# Mutating a nanobody against a YlxR domain-containing protein

The target was a YlxR domain-containing protein from Actinomycetes.

Target sequence: MRTCVGCRQCRPAAELVRLVADTGVNPPVVVIDHRKTMSGRGAWLHPDPECLGLAVQRKAFVRAFRIGGLTVDSDLLMREIESVATQRGRHKPATEEQVAEDMSTP

Starting nanobody, numbered sequentially along the chain: QVQLVESGGGMVQPGGSLRLSCAASGFPFQYRYMSWVRRAPGKGPEWVSTISPSSATINYADSVKGRFTISRDNAKNTLYLQMNSLKPEDTALYYCAARRGRDGSHHWGQGTQVTVSS

Here is the predicted structure of the unmutated complex.
Amino acid sequence: MRTCVGCRQCRPAAELVRLVADTGVNPPVVVIDHRKTMSGRGAWLHPDPECLGLAVQRKAFVRAFRIGGLTVDSDLLMREIESVATQRGRHKPATEEQVAEDMSTP
Amino acid sequence: QVQLVESGGGMVQPGGSLRLSCAASGFPFQYRYMSWVRRAPGKGPEWVSTISPSSATINYADSVKGRFTISRDNAKNTLYLQMNSLKPEDTALYYCAARRGRDGSHHWGQGTQVTVSS
């Protein structure tokens, strides 16, 4: 079980992606650890654009890693998160039935 | 407070083109999947197209592939739908939709009318 740094929900680690600070570059940068093999402190996130957005807005990576000069490339991370989300079948935002239920049409 | 305001609808002849816009406010537009949905007279809502936050993933309903192009400008908080080679069956009220999270619910606009008629 790990806590998503975006939405703060505690979920099995298999449902989340691990992010780490890559200190092998200057300035250090947040990257997705796809194979969960990279050393260092990890942060965990749902592979969902909204969770990434919450984490960026709340500066969750800066707080989690506590590394001076840490760079968060949110555009790159977003594309990677979208790729993981697509692989997990989370790319269909509405069905005909869901749309009808959600609409408050006059 | 979330707002989605569609515009650019109108009357057009078959084979014509229109460009719809959706101005978004009250939420971080750059992090949301955005969709176009239409409702034809006497019919239920029909999904048209979806675009991911980065625009890297785009999907279309079979009925509009090759004729419609979805796009977004995250700097302007605006979603677009370019509609070419319009047909009478494209006549509908077109809605902008923003995904509200992982549960599949959406925020909706009020819609803009597209009428394709001789």

All structures and binding outcomes described here came from computation, not from measurement.

## Trial 1: P53R

With P53R, in CDR2, computed binding went down sharply from that of the starting design, which remained the reference. The binder's P53 had nestled against target residues P49, M78 and E82, whereas the arginine variant could not be placed reliably on the target. Proline is compact and restrains the backbone, so a long, flexible replacement may have spoiled both the fit and the loop's shape.

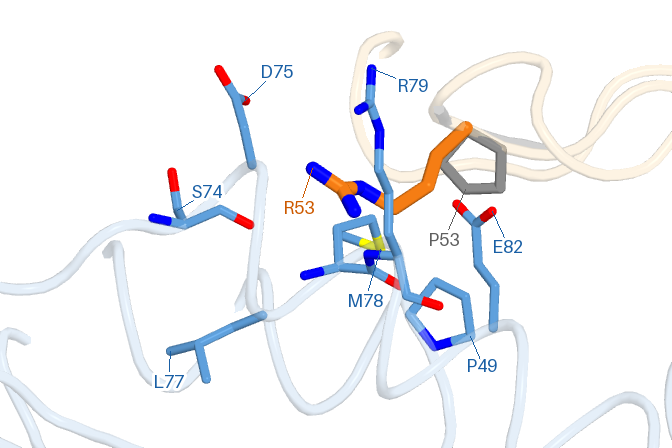
P53R laid onto the earlier design's pose, with the old side chain gray, the new one orange and target residues, including P49, M78 and E82, blue. The close-ups each come from a single predicted structure, whose polar contacts are dashed; the text goes by what most predictions agree on, which may be fewer bonds.

## Trial 2: R99K

The CDR3 mutation R99K was predicted to impair binding and was not kept. R99 had formed a salt bridge with the target's D48, but lysine found no lasting partner, and the binder's R102 paired with D48 instead. Lysine preserves the charge, so arginine's longer reach or broader hydrogen-bonding group probably mattered here.

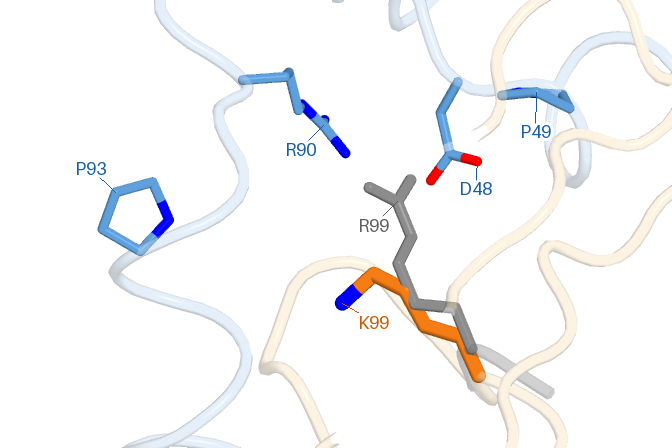
R99K beside target residues D48, P49, R90 and P93.

## Trial 3: P53K

The P53K variant was predicted to bind far worse than the reference. No trustworthy bound arrangement emerged to replace the one in which proline met the target's P49, M78 and E82. Lysine could in principle pair with E82, but a nearby opposite charge apparently did not make up for losing the ring.

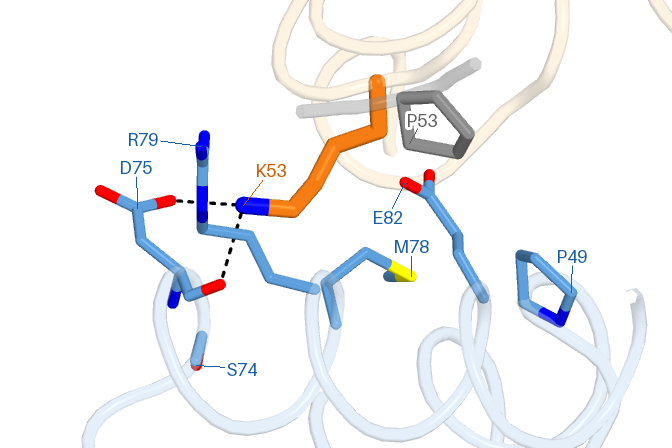
P53K near target residues P49, M78, R79 and E82.

## Trial 4: R102G

Predicted affinity decreased with R102G, in CDR3, and the reference stood. The arginine had hydrogen-bonded to the target's Q9 and rested against H46 and D48. Glycine, having no side chain, held no consistent contact, and the salt bridge from binder R99 to target D48 also disappeared. R102 may therefore have helped position its loop as well as touching the target.

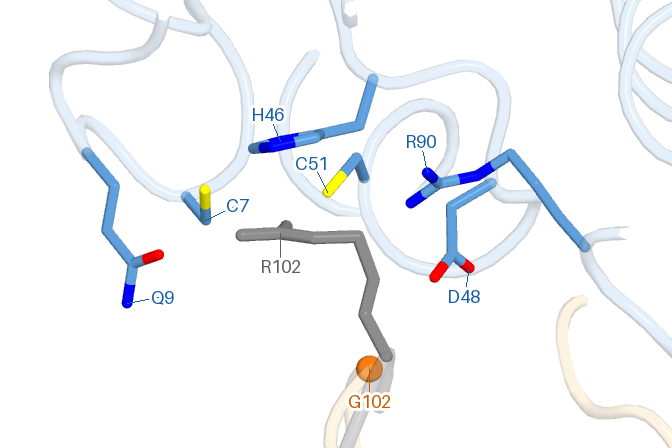
R102G with target residues Q9, H46 and D48.

## Trial 5: R102Y

R102Y lowered computed binding, so arginine stayed. Tyrosine still lay against the target's H46 and D48, and it exchanged the hydrogen bond to Q9 for packing and a hydrogen bond with R90. Filling the space was seemingly not enough. Both replacements at this position removed a positive charge near acidic D48 and the link to Q9, and either loss could have contributed.

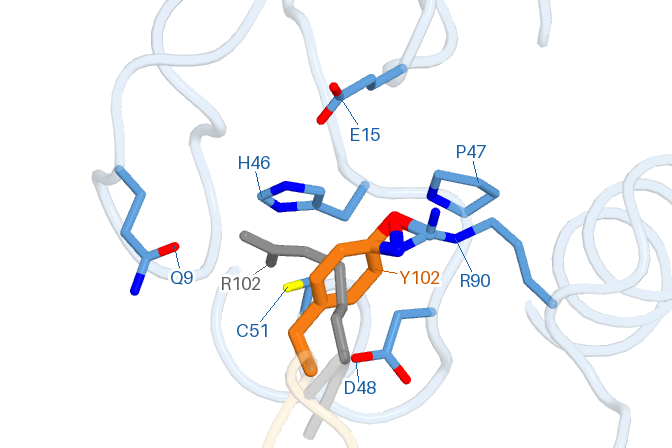
R102Y among target residues Q9, H46, D48 and R90.

## Trial 6: P53E

P53E brought a large decrease in predicted affinity and was discarded. Proline's fit against the target's P49, M78 and E82 gave way to a complex too uncertain to interpret. Repulsion from E82 is a tempting explanation, but positive side chains had also fared badly, which pointed to size or backbone shape over charge.

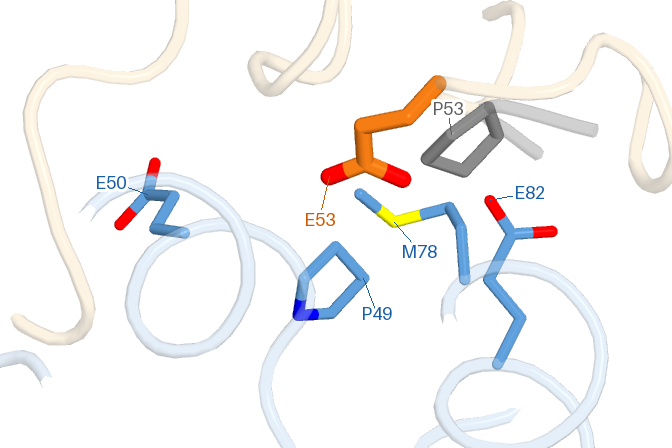
P53E near target residues P49, E50, M78 and E82.

## Trial 7: G101S

Computed binding went up with G101S, in CDR3, and this variant became the reference. Glycine had made a backbone hydrogen bond to the target's E50, while serine only grazed that residue, so the local contacts did not explain the gain.

The surroundings shifted, however. Binder R99 left target D48 for a hydrogen bond to the backbone of K92, binder R100 formed a salt bridge with target D102, and framework V37 reached target M103. Meanwhile, the binder's H106 lost its backbone hydrogen bond to D102, and its W108 moved off target V99. Serine permits fewer backbone conformations than glycine and may have steered the loop toward a better overall arrangement.

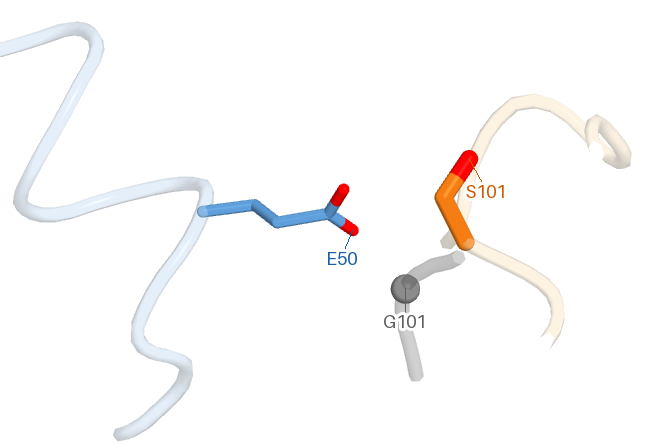
G101S beside target residue E50.

## Trial 8: P53F

Made on the G101S reference, P53F was predicted to impair binding severely and was dropped. The variant had no dependable position on the target. Phenylalanine might seem suited to proline's nonpolar partners, the target's P49 and M78, but its large ring probably needed more room than the site offered, and it could not restrain the backbone as proline had.

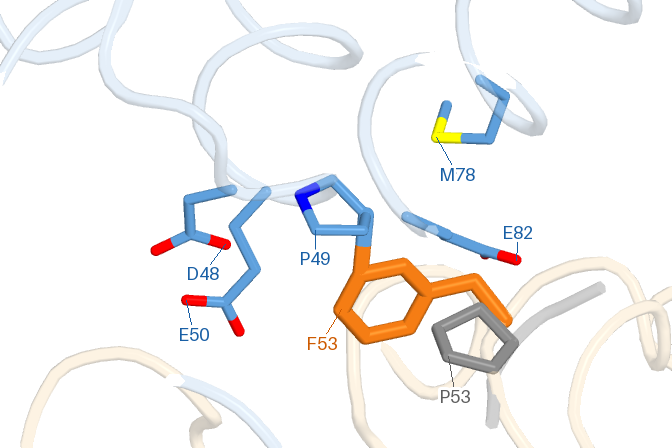
P53F with target residues P49, M78 and E82.

## Trial 9: R99Y

R99Y increased predicted affinity, making R99Y/G101S the reference. Arginine's hydrogen bond to the backbone of target K92 was replaced by tyrosine lying against H91, a plausible pairing of aromatic side chains. The binder's S101 also gained hydrogen bonds to the target's D48 and, through its backbone, to E50.

In exchange, binder R100 lost its salt bridge to target D102, and binder R102 lost its hydrogen bond and packing with target H46. The ring contact and the better-engaged serine appeared to outweigh these losses.

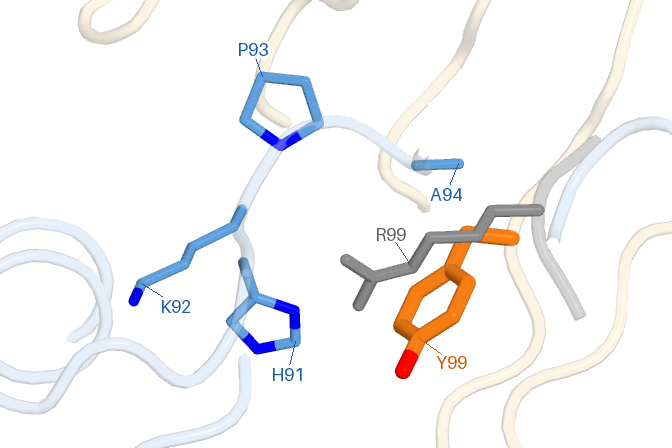
R99Y alongside target residues H91, K92, P93 and A94.

## Trial 10: Y33K

Computed binding fell steeply with Y33K, in CDR1, leaving the reference unchanged. Y33 had leaned on both P49 and H91 of the target, whereas lysine made a hydrogen bond to the backbone of K92. Binder H106 also settled against target D102. A thin, flexible chain was probably a poor substitute for a broad ring that spanned separate stretches of the target.

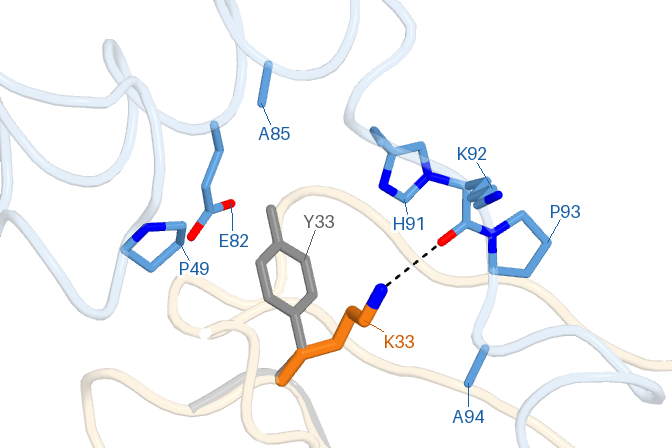
Y33K near target residues P49, H91 and K92.

## Trial 11: P53L

The nanobody carrying P53L was predicted to bind much worse and was set aside. Where proline had fitted against the target's P49, M78 and E82, leucine yielded no credible complex. Leucine is nonpolar and smaller than phenylalanine, which suggested that hydrophobicity alone could not satisfy this position even at moderate size.

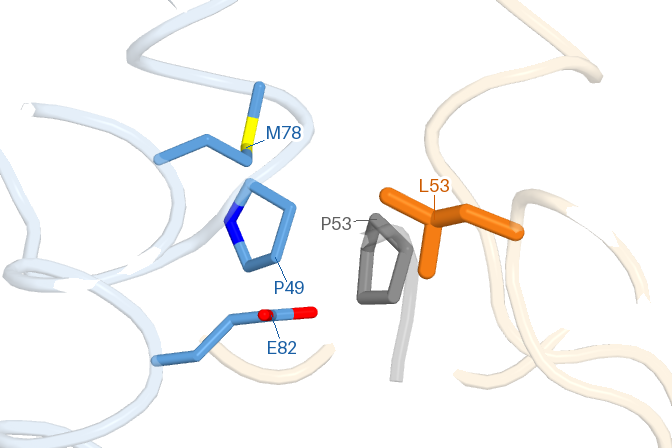
P53L beside target residues P49, M78 and E82.

## Trial 12: S101G

S101G, which restored the original glycine while retaining Y99, greatly decreased predicted affinity, so serine was kept. In the reference, S101 hydrogen-bonded to the target's D48 and E50, with its backbone also engaging E50. Glycine merely brushed E50 and H91, and a new contact between binder H106 and target D102 did not compensate. A small hydroxyl group suits such acidic neighbors, and the result suggested that the Y99 design relied on it.

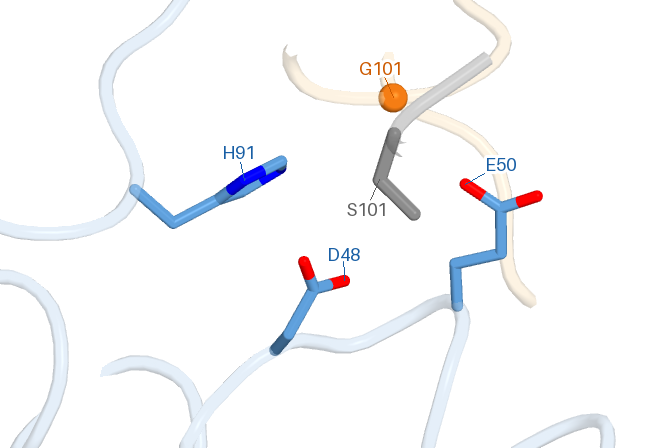
S101G with target residues D48, E50 and H91.

## Trial 13: S105F

S105F, in CDR3, sent computed binding far down and was rejected. Serine had only skimmed the target's D102. Phenylalanine pressed against A94, V99, D102 and M103 and made a backbone hydrogen bond to D102. In addition, binder Y99 bonded to the backbone of target K92, and binder S101 met target H91.

The losses centered on the target's E50, which gave up its hydrogen bonds with S101 and its packing against the binder's R32. The bulky ring may have drawn the loop toward one patch at the expense of a more valuable one.

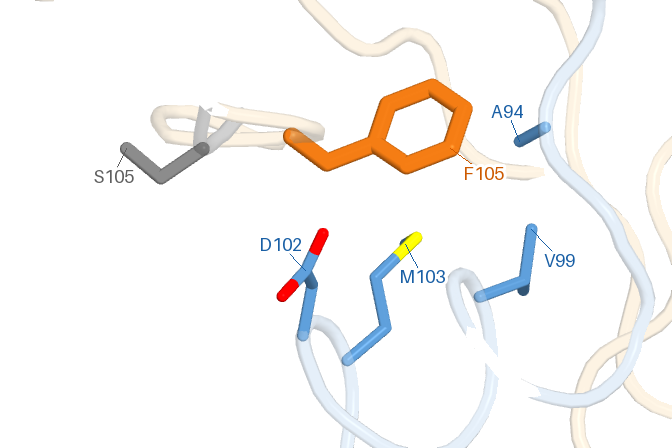
S105F among target residues A94, V99, D102 and M103.

## Trial 14: R100I

The CDR3 mutation R100I was predicted to impair binding greatly, and the reference held. By this stage R100 made only glancing contact with the target's E50, and isoleucine made none that persisted. So small a change in contacts did not account for the size of the effect. Arginine may have offered longer-range attraction to this acidic surface, and branched isoleucine may also have strained the loop.

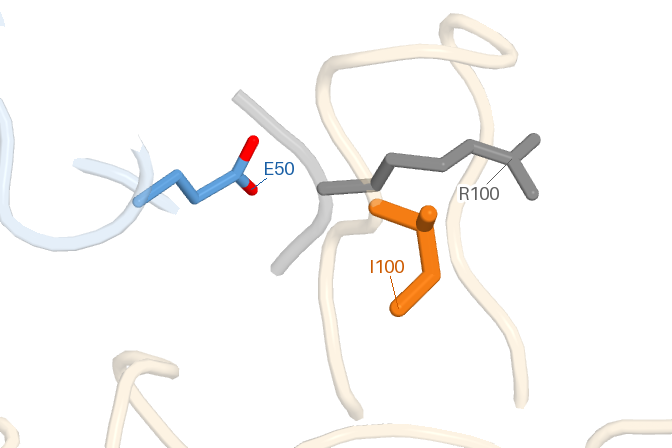
R100I near target residue E50.

## Trial 15: R100G

Predicted affinity decreased with R100G, though less than with isoleucine, and arginine was retained. Like arginine, glycine scarcely reached the target's E50, and it also grazed H91. Binder R102 came to rest against target H46 and D48, but binder S101 lost its hydrogen bond to D48 and its backbone bond to E50. Both replacements for R100 were consistent with an indirect role for it, through charge or loop conformation.

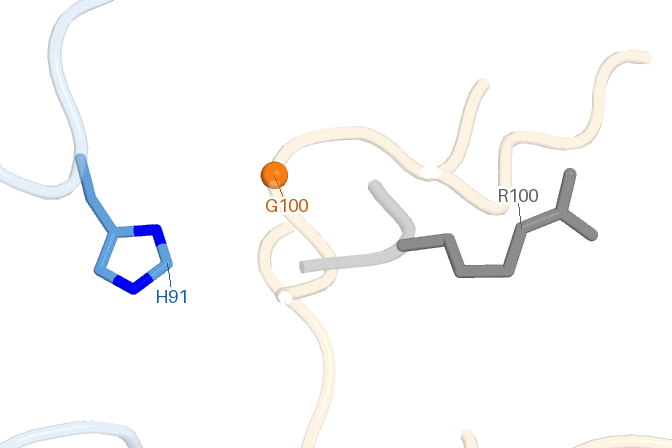
R100G near target residue H91, with the old binder laid onto the new pose.

## Trial 16: P53I

With P53I, computed binding dropped far below that of the reference, so proline stayed. Its contacts with the target's P49, M78 and E82 had no reliable counterpart, because the variant's placement was uncertain. Charged, aromatic and aliphatic replacements had all behaved alike. Each was larger than proline and lacked its backbone constraint, so the trials could not separate those explanations.

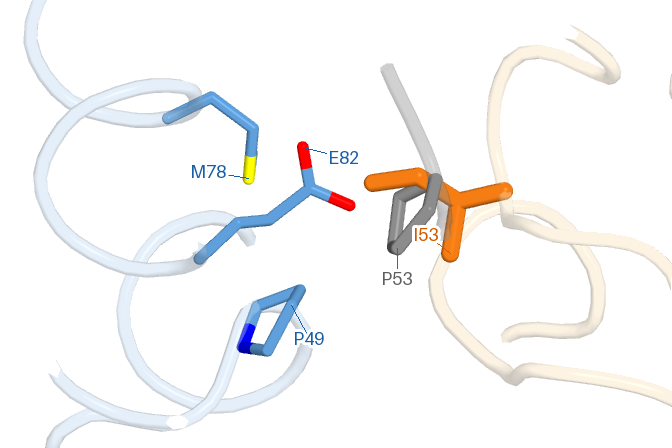
P53I with target residues P49, M78 and E82.

## The final design and what the target favored

The best design was R99Y/G101S. It was predicted to bind far better than the starting nanobody, with moderate confidence in the modelled interface.

Final sequence: QVQLVESGGGMVQPGGSLRLSCAASGFPFQYRYMSWVRRAPGKGPEWVSTISPSSATINYADSVKGRFTISRDNAKNTLYLQMNSLKPEDTALYYCAAYRSRDGSHHWGQGTQVTVSS

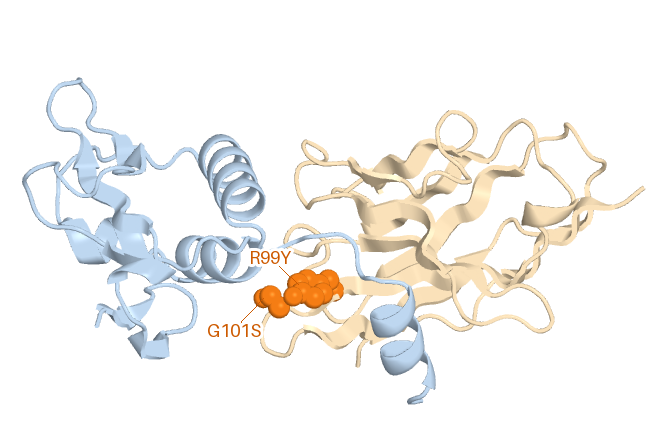
The whole final complex, with the target pale blue, the binder pale orange and the R99Y/G101S side chains as orange spheres.

The predictions favored hydrogen-bond donors and positive charge around the target's acidic D48 and E50: a small hydroxyl at binder position 101, R32 in a salt bridge with E50, and arginines at 100 and 102 despite their sparse final contacts. They also favored aromatic rings at binder positions 33 and 99, both against the target's H91, with Y33 extending to P49. At position 53, proline was preferred to every alternative tried.

Other binder residues carried the modelled interface but, like R32, were never varied. S52 and S54 hydrogen-bonded to target E82, Y31 covered target G53 and M78, and H106 bonded to target D102. Framework residues V37, P45, W47, Y95 and W108 formed a largely nonpolar face around the target's V99 and M103.

The predictions argued against larger side chains at binder position 53, lysine at 33 or 99, glycine at 100 through 102, and a bulky ring at 105. Added contacts elsewhere were not favored when they came at the cost of S101's hydrogen bonds to the target's acidic patch.